Scientist: The target is the FeS assembly protein IscX from Pseudoalteromonas denitrificans: MRVSIYLLLSIWLATIFTIEDERFRQNNMGLHWTDSFGIAESLCDKYSEQDPSRIRFTQLRNLVLSLDEFDDDPEHCGERVLEAIQQAWIDEVRE

The starting nanobody is: DVQLVESGGGLVQPGGSLRLSCAASESITNSDLFAWYRQGPGEQRELVAVIYARDLIDYADSVKGRFTISRDNAKNMVYLLMSNLRPEDTAVYYCNRFSSGPWGQGTQVTVSS

A model of the two together, with the target as the first chain:
């Protein structure tokens, strides 16, 4: 009885690929400060009554930290990150 | 939808204090956002205070240091403690979810001698 080495390699590669895919999904499970489009989509959905062009950055920070999907360090918030999020939110409202 | 009912308004003298209450019809959690707004005679409705998730708080400059927003999730209540009241604080006060929801009747606060 011969068990094909290519069959065993195929099973092994499929297993590794599945493990790598699951690890990638876990590492990206929540929104991070740099996920401007994902954050903007969540803000648009949750805060549909707000005008994103008139939101102060302190309010914007507090709104992002209030998203259930958000999972990043509150202290890793920078002005450039907030500018990107605000612009993406404005764009999402206009789509 | 969470229904919110305001109460606790009344007539007070300048410098006095008043606590407004906002009763929620459903359980509230630390993930829920609530805000107090007010509208004076002939004026537009303005934001007074917001309590965000994780009890992050923001106040309008005109009330900072005098008003305190808080919530009690066990009682399904949101509060606005108003201290050192001024005639300019005279308004109908509304509690609402920050991002949406219909407006209630509000509760009248009148600050006068």
């Amino acid at each position: 009885m011969r068990v094909s080495i290519y069959l065993l390699l195929s099973i092994w590669l499929a297993t590794i690929f599945t493990i790598e895919d699951e690890r990638f999904r876990q590492n990206n499970m929540g929104l991070h400060w740099t996920d401007s489009f994902g954050i903007a989509e969540s803000l648009c959905d949750k805060y549909s009554e707000q005008d994103p062009s008139r939101i102060r950055f302190t309010q914007l920070r507090n709104l992002v930290l209030s998203l259930d999907e958000f999972d990043d360090d509150p202290e890793h918030c920078g002005e450039r990150v907030l500018e990107a999020i605000q612009q993406a939110w404005i764009d999402e409202v206009r789509e | 939808d969470v229904q919110l009912v305001e109460s606790g308004g009344g007539l007070v003298q300048p410098g006095g204090s008043l606590r407004l209450s906002c009763a929620a019809s459903e359980s509230i959690t630390n993930s829920d956002l609530f805000a107090w707004y007010r509208q004076g005679p002939g004026e537009q409705r303005e934001l007074v205070a917001v309590i965000y998730a994780r009890d992050l708080i923001d106040y309008a400059d005109s009330v900072k240091g005098r008003f305190t927003i808080s919530r009690d999730n066990a009682k399904n209540m949101v509060y606005l403690l108003m201290s050192n009241l001024r005639p300019e604080d005279t308004a109908v006060y509304y509690c609402n979810r920050f991002s949406s929801g219909p407006w209630g009747q509000g509760t009248q606060v009148t600050v006068s001698s």

Where does it sit?

Colleague: On a site spanning target Lys46 to Gln50 and Gln59 to Asp68, numbering each chain sequentially. The binder's CDR1 reaches Tyr47 and Ser66; CDR2 meets helical Asn62, Leu63, Leu65 and Ser66; CDR3 meets Lys46, Tyr47, Gln50 and Leu63. All structures and outcomes here are computed, not measured.

Scientist: What do the binder replacements Leu33Ile and Arg54Tyr do?

Colleague: Predicted affinity decreases. Leu33 rests against target Tyr47 and Ser66, while Arg54 grazes Leu65, Phe70 and Pro74. The variant cannot be placed reliably, and either replacement could be responsible.

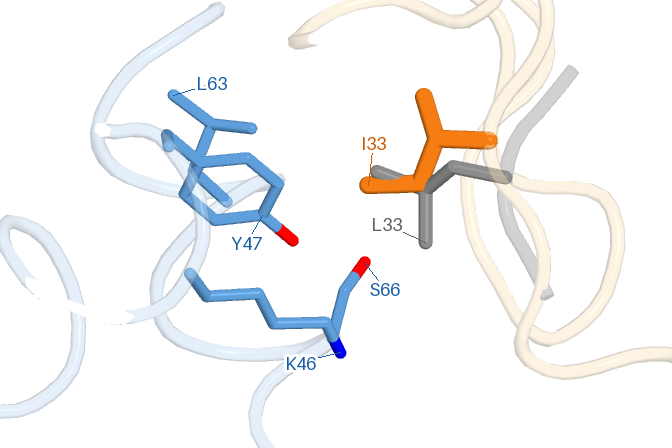
Leu33Ile near target Tyr47 and Ser66, with the old side chain gray, the new one orange and target residues blue. Only one of the repeated predictions is pictured each time, with dashes for its possible hydrogen bonds; the text follows the consensus of the predictions, so the two can differ.

Scientist: And Leu56Phe with Phe98Val?

Colleague: That is expected to be a much weaker binder. Leu56 lies against target Asn62 and Leu65; Phe98 contacts Gln50 and Leu63, with a backbone hydrogen bond to Gln50. One side chain grows, the other shrinks, and no dependable pose remains.

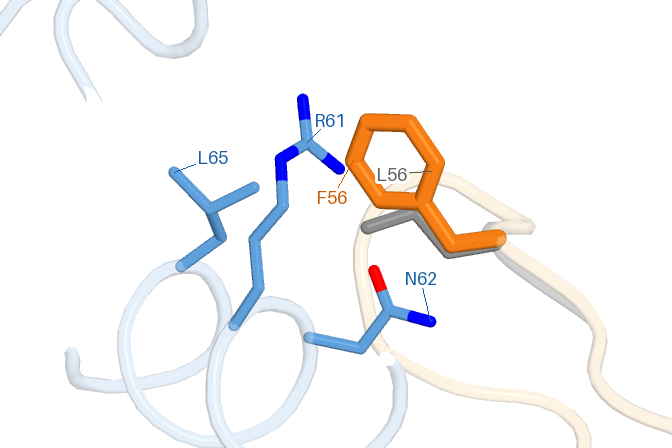
Leu56Phe beside target Arg61, Asn62 and Leu65.

Scientist: How about Tyr52Leu and Arg54Ser?

Colleague: They come out far behind in the prediction, with the pose uncertain. Both the ring covering target Asn62 and Leu63 and the arginine's light contacts are removed, so the causes are entangled.

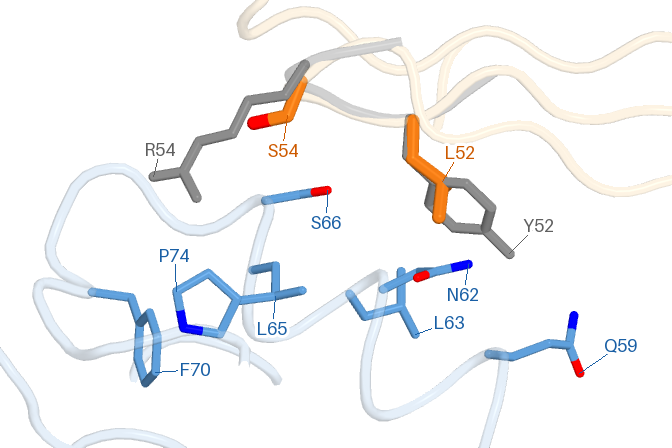
Tyr52Leu and Arg54Ser, overlaid on the parent's pose, near target Asn62, Leu63 and Leu65.

Scientist: What about Tyr52Val alone?

Colleague: It scores far below the parent and has no trustworthy placement. Valine is probably too short to cover target Asn62 and Leu63 as the flat ring does.

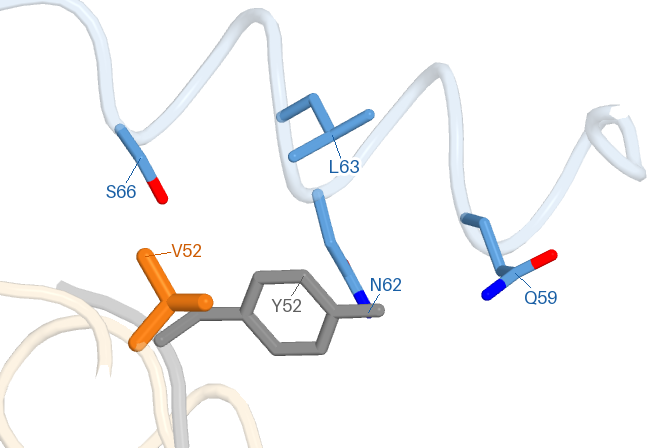
Tyr52Val, overlaid on the parent's pose, near target Asn62 and Leu63.

Scientist: And Tyr52Leu with Ser100Gly?

Colleague: Predicted affinity decreases sharply, and the pose is unresolved. Ser100 only brushes target Glu49, so I suspect the missing ring, though glycine could also loosen CDR3.

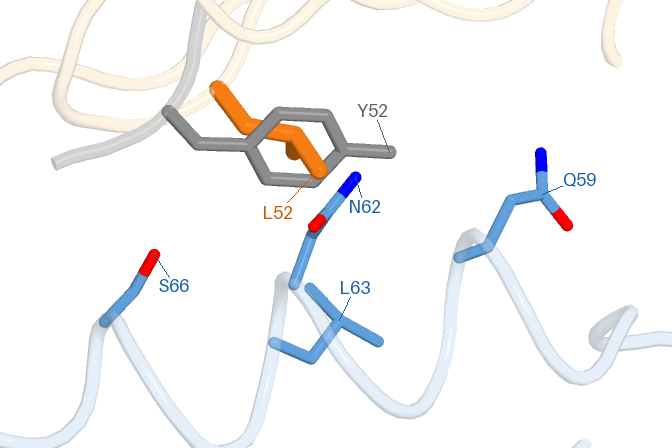
Tyr52Leu beside target Gln59, Asn62, Leu63 and Ser66.

Scientist: What happens with Phe98Asn?

Colleague: It comes out ahead in the prediction and becomes the parent. Position 98 trades target Gln50 and Leu63 for Lys46 and Tyr47. Binder Ser31 gains a backbone hydrogen bond to Lys46, and Ser99 and Gly101 gain backbone bonds to Glu49, although Leu56 loses Leu65. A smaller, polar residue may let CDR3 settle against the target's loop.

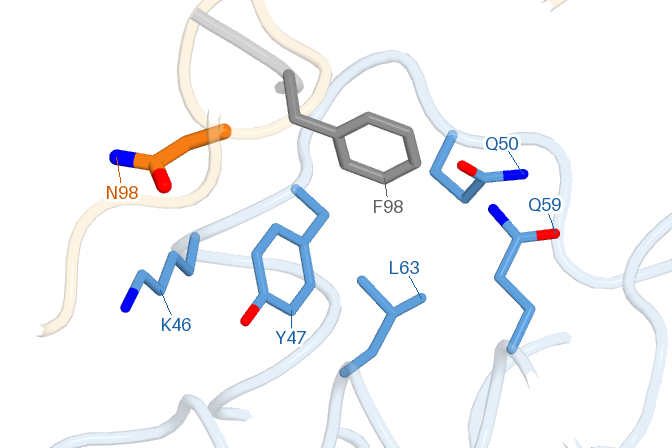
Phe98Asn among target Lys46, Tyr47, Gln50 and Leu63.

Scientist: From that parent, what do Ser31Gly and Leu33Phe give?

Colleague: A much weaker binder is expected, without a credible pose. Ser31 hydrogen-bonds to target Lys46 and Asp68, and glycine has no hydroxyl to offer. Phenylalanine may also crowd Tyr47, which Leu33 touches. This step cannot separate the two.

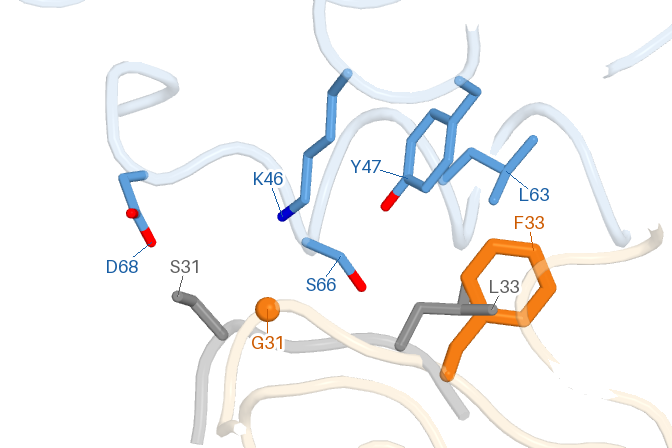
Ser31Gly and Leu33Phe near target Lys46, Tyr47 and Asp68.

Scientist: And Arg54Lys with Ile57Leu?

Colleague: The pair scores below the parent. Arg54 hydrogen-bonds to the backbone of target Leu65, whereas Lys54 makes no lasting contact. Neither residue at 57 engages the target steadily, but neighbouring Leu56 loses Asn62.

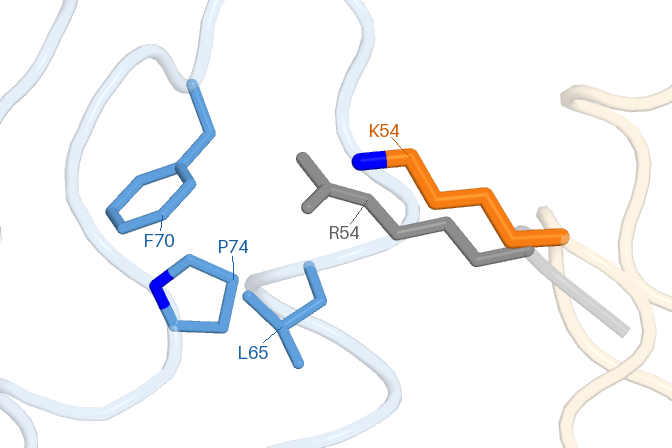
Arg54Lys near target Leu65, Phe70 and Pro74.

Scientist: What does Arg54Lys do by itself?

Colleague: Predicted affinity decreases. Lysine keeps both the positive charge and the bond to target Leu65, so the contacts don't explain the drop.

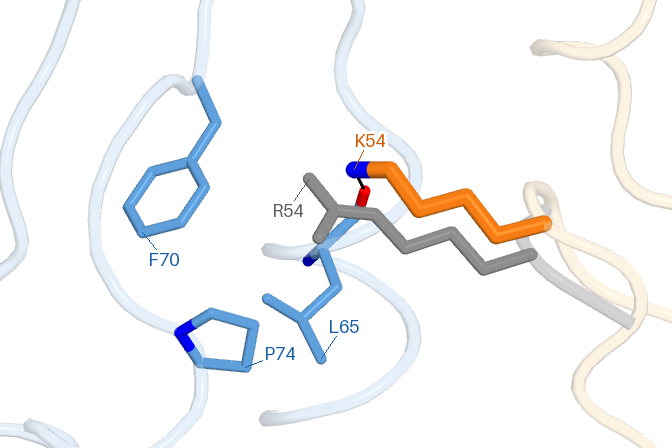
Arg54Lys alone, beside target Leu65, Phe70 and Pro74.

Scientist: And Arg54Lys together with Leu33Val?

Colleague: This variant scores far above the parent, and both replacements carry forward. Val33 keeps target Tyr47 and adds Leu63, while Lys54 just skims Leu65. Since Arg54Lys alone falls behind, the gain points to valine, whose compact hydrophobic side chain may let the surfaces fit closer.

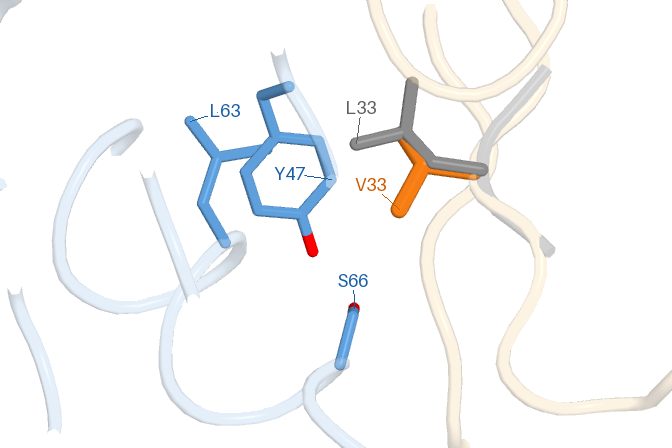
Leu33Val beside target Tyr47, Leu63 and Ser66.

Scientist: On this parent, how do Tyr52Leu and Gly101Asn fare?

Colleague: They land far behind in the prediction, with no reliable pose. The ring over target Asn62 and Leu63 is gone again, and asparagine might distort the backbone through which Gly101 bonds to Glu49.

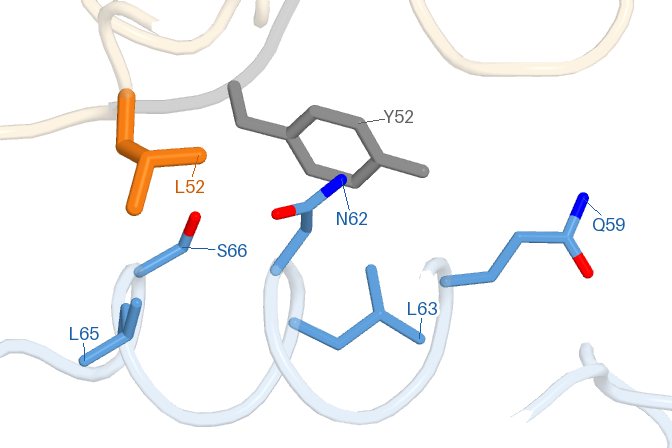
Tyr52Leu near target Asn62, Leu63 and Leu65.

Scientist: What about Tyr52Arg?

Colleague: It is expected to be a far weaker binder, and its placement is unclear. Arginine has reach, but a flexible, charged chain probably substitutes poorly for a ring against target Asn62 and hydrophobic Leu63.

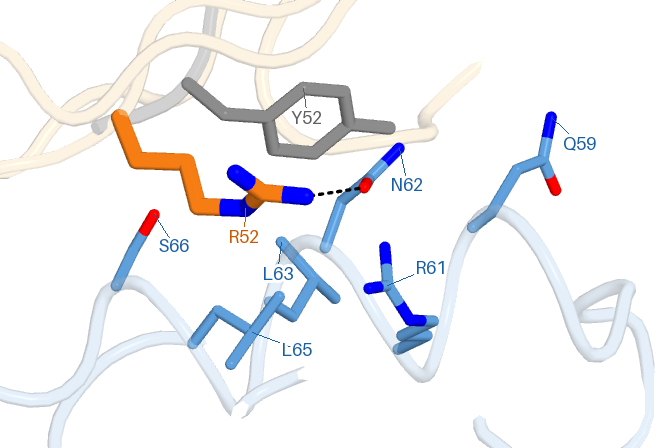
Tyr52Arg near target Arg61, Asn62 and Leu63.

Scientist: And Ser99Val?

Colleague: Predicted affinity is essentially unchanged, so Ser99 stays. Valine keeps the contacts with target Tyr47 and Gln50 and the backbone-to-backbone bond with Glu49, losing only the hydrogen bond to Gln50. The hydroxyl appears dispensable.

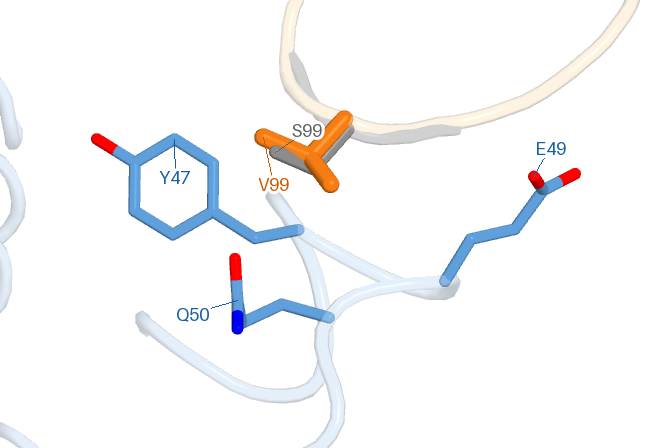
Ser99Val beside target Tyr47, Glu49 and Gln50.

Scientist: What comes of Val33Ile with Ile57Leu?

Colleague: They score below the parent. Ile33 retains target Tyr47 but loses Leu63, perhaps because its extra carbon holds the surfaces apart. Position 57 still makes no stable contact, yet Leu56 loses Asn62, as in the other step with Ile57Leu, so either replacement may contribute.

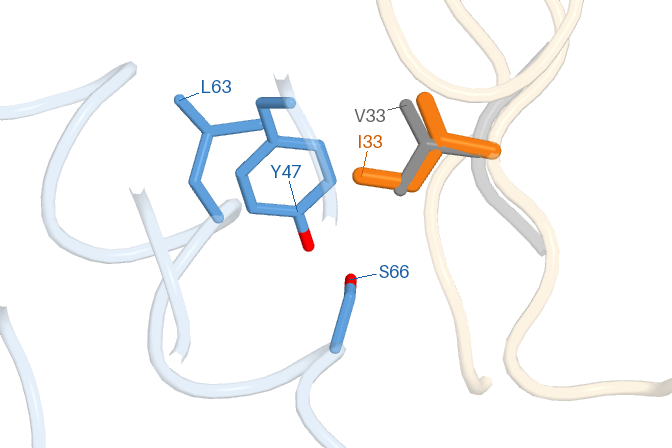
Val33Ile beside target Tyr47, Leu63 and Ser66.

Scientist: How does Asn98Ser do?

Colleague: Predicted affinity decreases steeply, leaving the pose in doubt. Serine may be too short to reach target Lys46 and Tyr47 as asparagine does, so being small and polar seems insufficient.

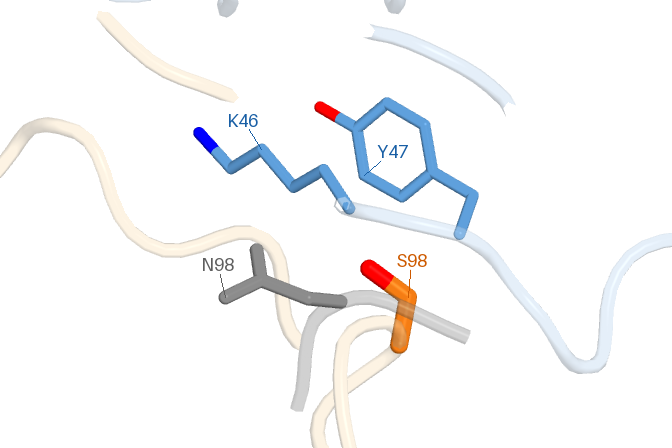
Asn98Ser near target Lys46 and Tyr47.

Scientist: And Asp32Tyr?

Colleague: It comes out far behind in the prediction, with no convincing pose. Asp32 makes only glancing contact with target Lys46, which hardly explains so large a drop. Lost charge attraction or added bulk is possible.

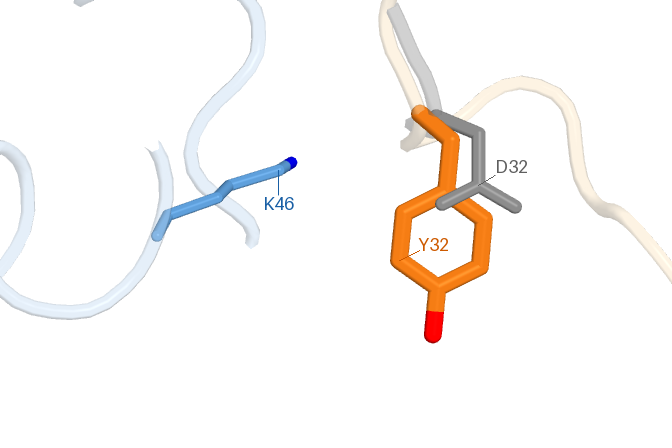
Asp32Tyr, overlaid on the parent's pose, near target Lys46.

Scientist: Which design is best overall?

Colleague: The one carrying Leu33Val, Arg54Lys and Phe98Asn. It has a confidently modelled interface and is expected to be a much stronger binder than the start: DVQLVESGGGLVQPGGSLRLSCAASESITNSDVFAWYRQGPGEQRELVAVIYAKDLIDYADSVKGRFTISRDNAKNMVYLLMSNLRPEDTAVYYCNRNSSGPWGQGTQVTVSS

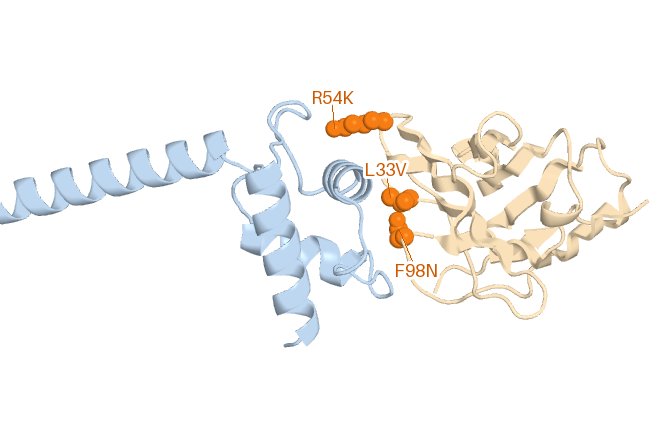
The final complex, target pale blue and binder pale orange, with side chains that differ from the start as orange spheres.

Scientist: So what does this target want from a binder?

Colleague: Along its helix, the predictions favor Tyr52's aromatic ring over target Asn62 and Leu63, and compact, hydrophobic Val33 between Tyr47 and Leu63. Binder Ala53 adds a backbone bond to Ser66, and Leu56 touches Asn62.

Toward its loop, they favor Asn98's mid-sized amide against target Lys46 and Tyr47. Target Glu49 takes hydrogen bonds from the backbones of Ser99 and Gly101 and from framework Trp103, while binder Ser31 bonds to Lys46 and Asp68. Position 99 accepts serine or valine, and Lys54 is carried along without evidence that it helps.

They argue against replacing Tyr52 with aliphatic or charged residues, shortening Asn98 to serine, putting tyrosine in place of Asp32, or filling position 33 with anything bulkier than valine.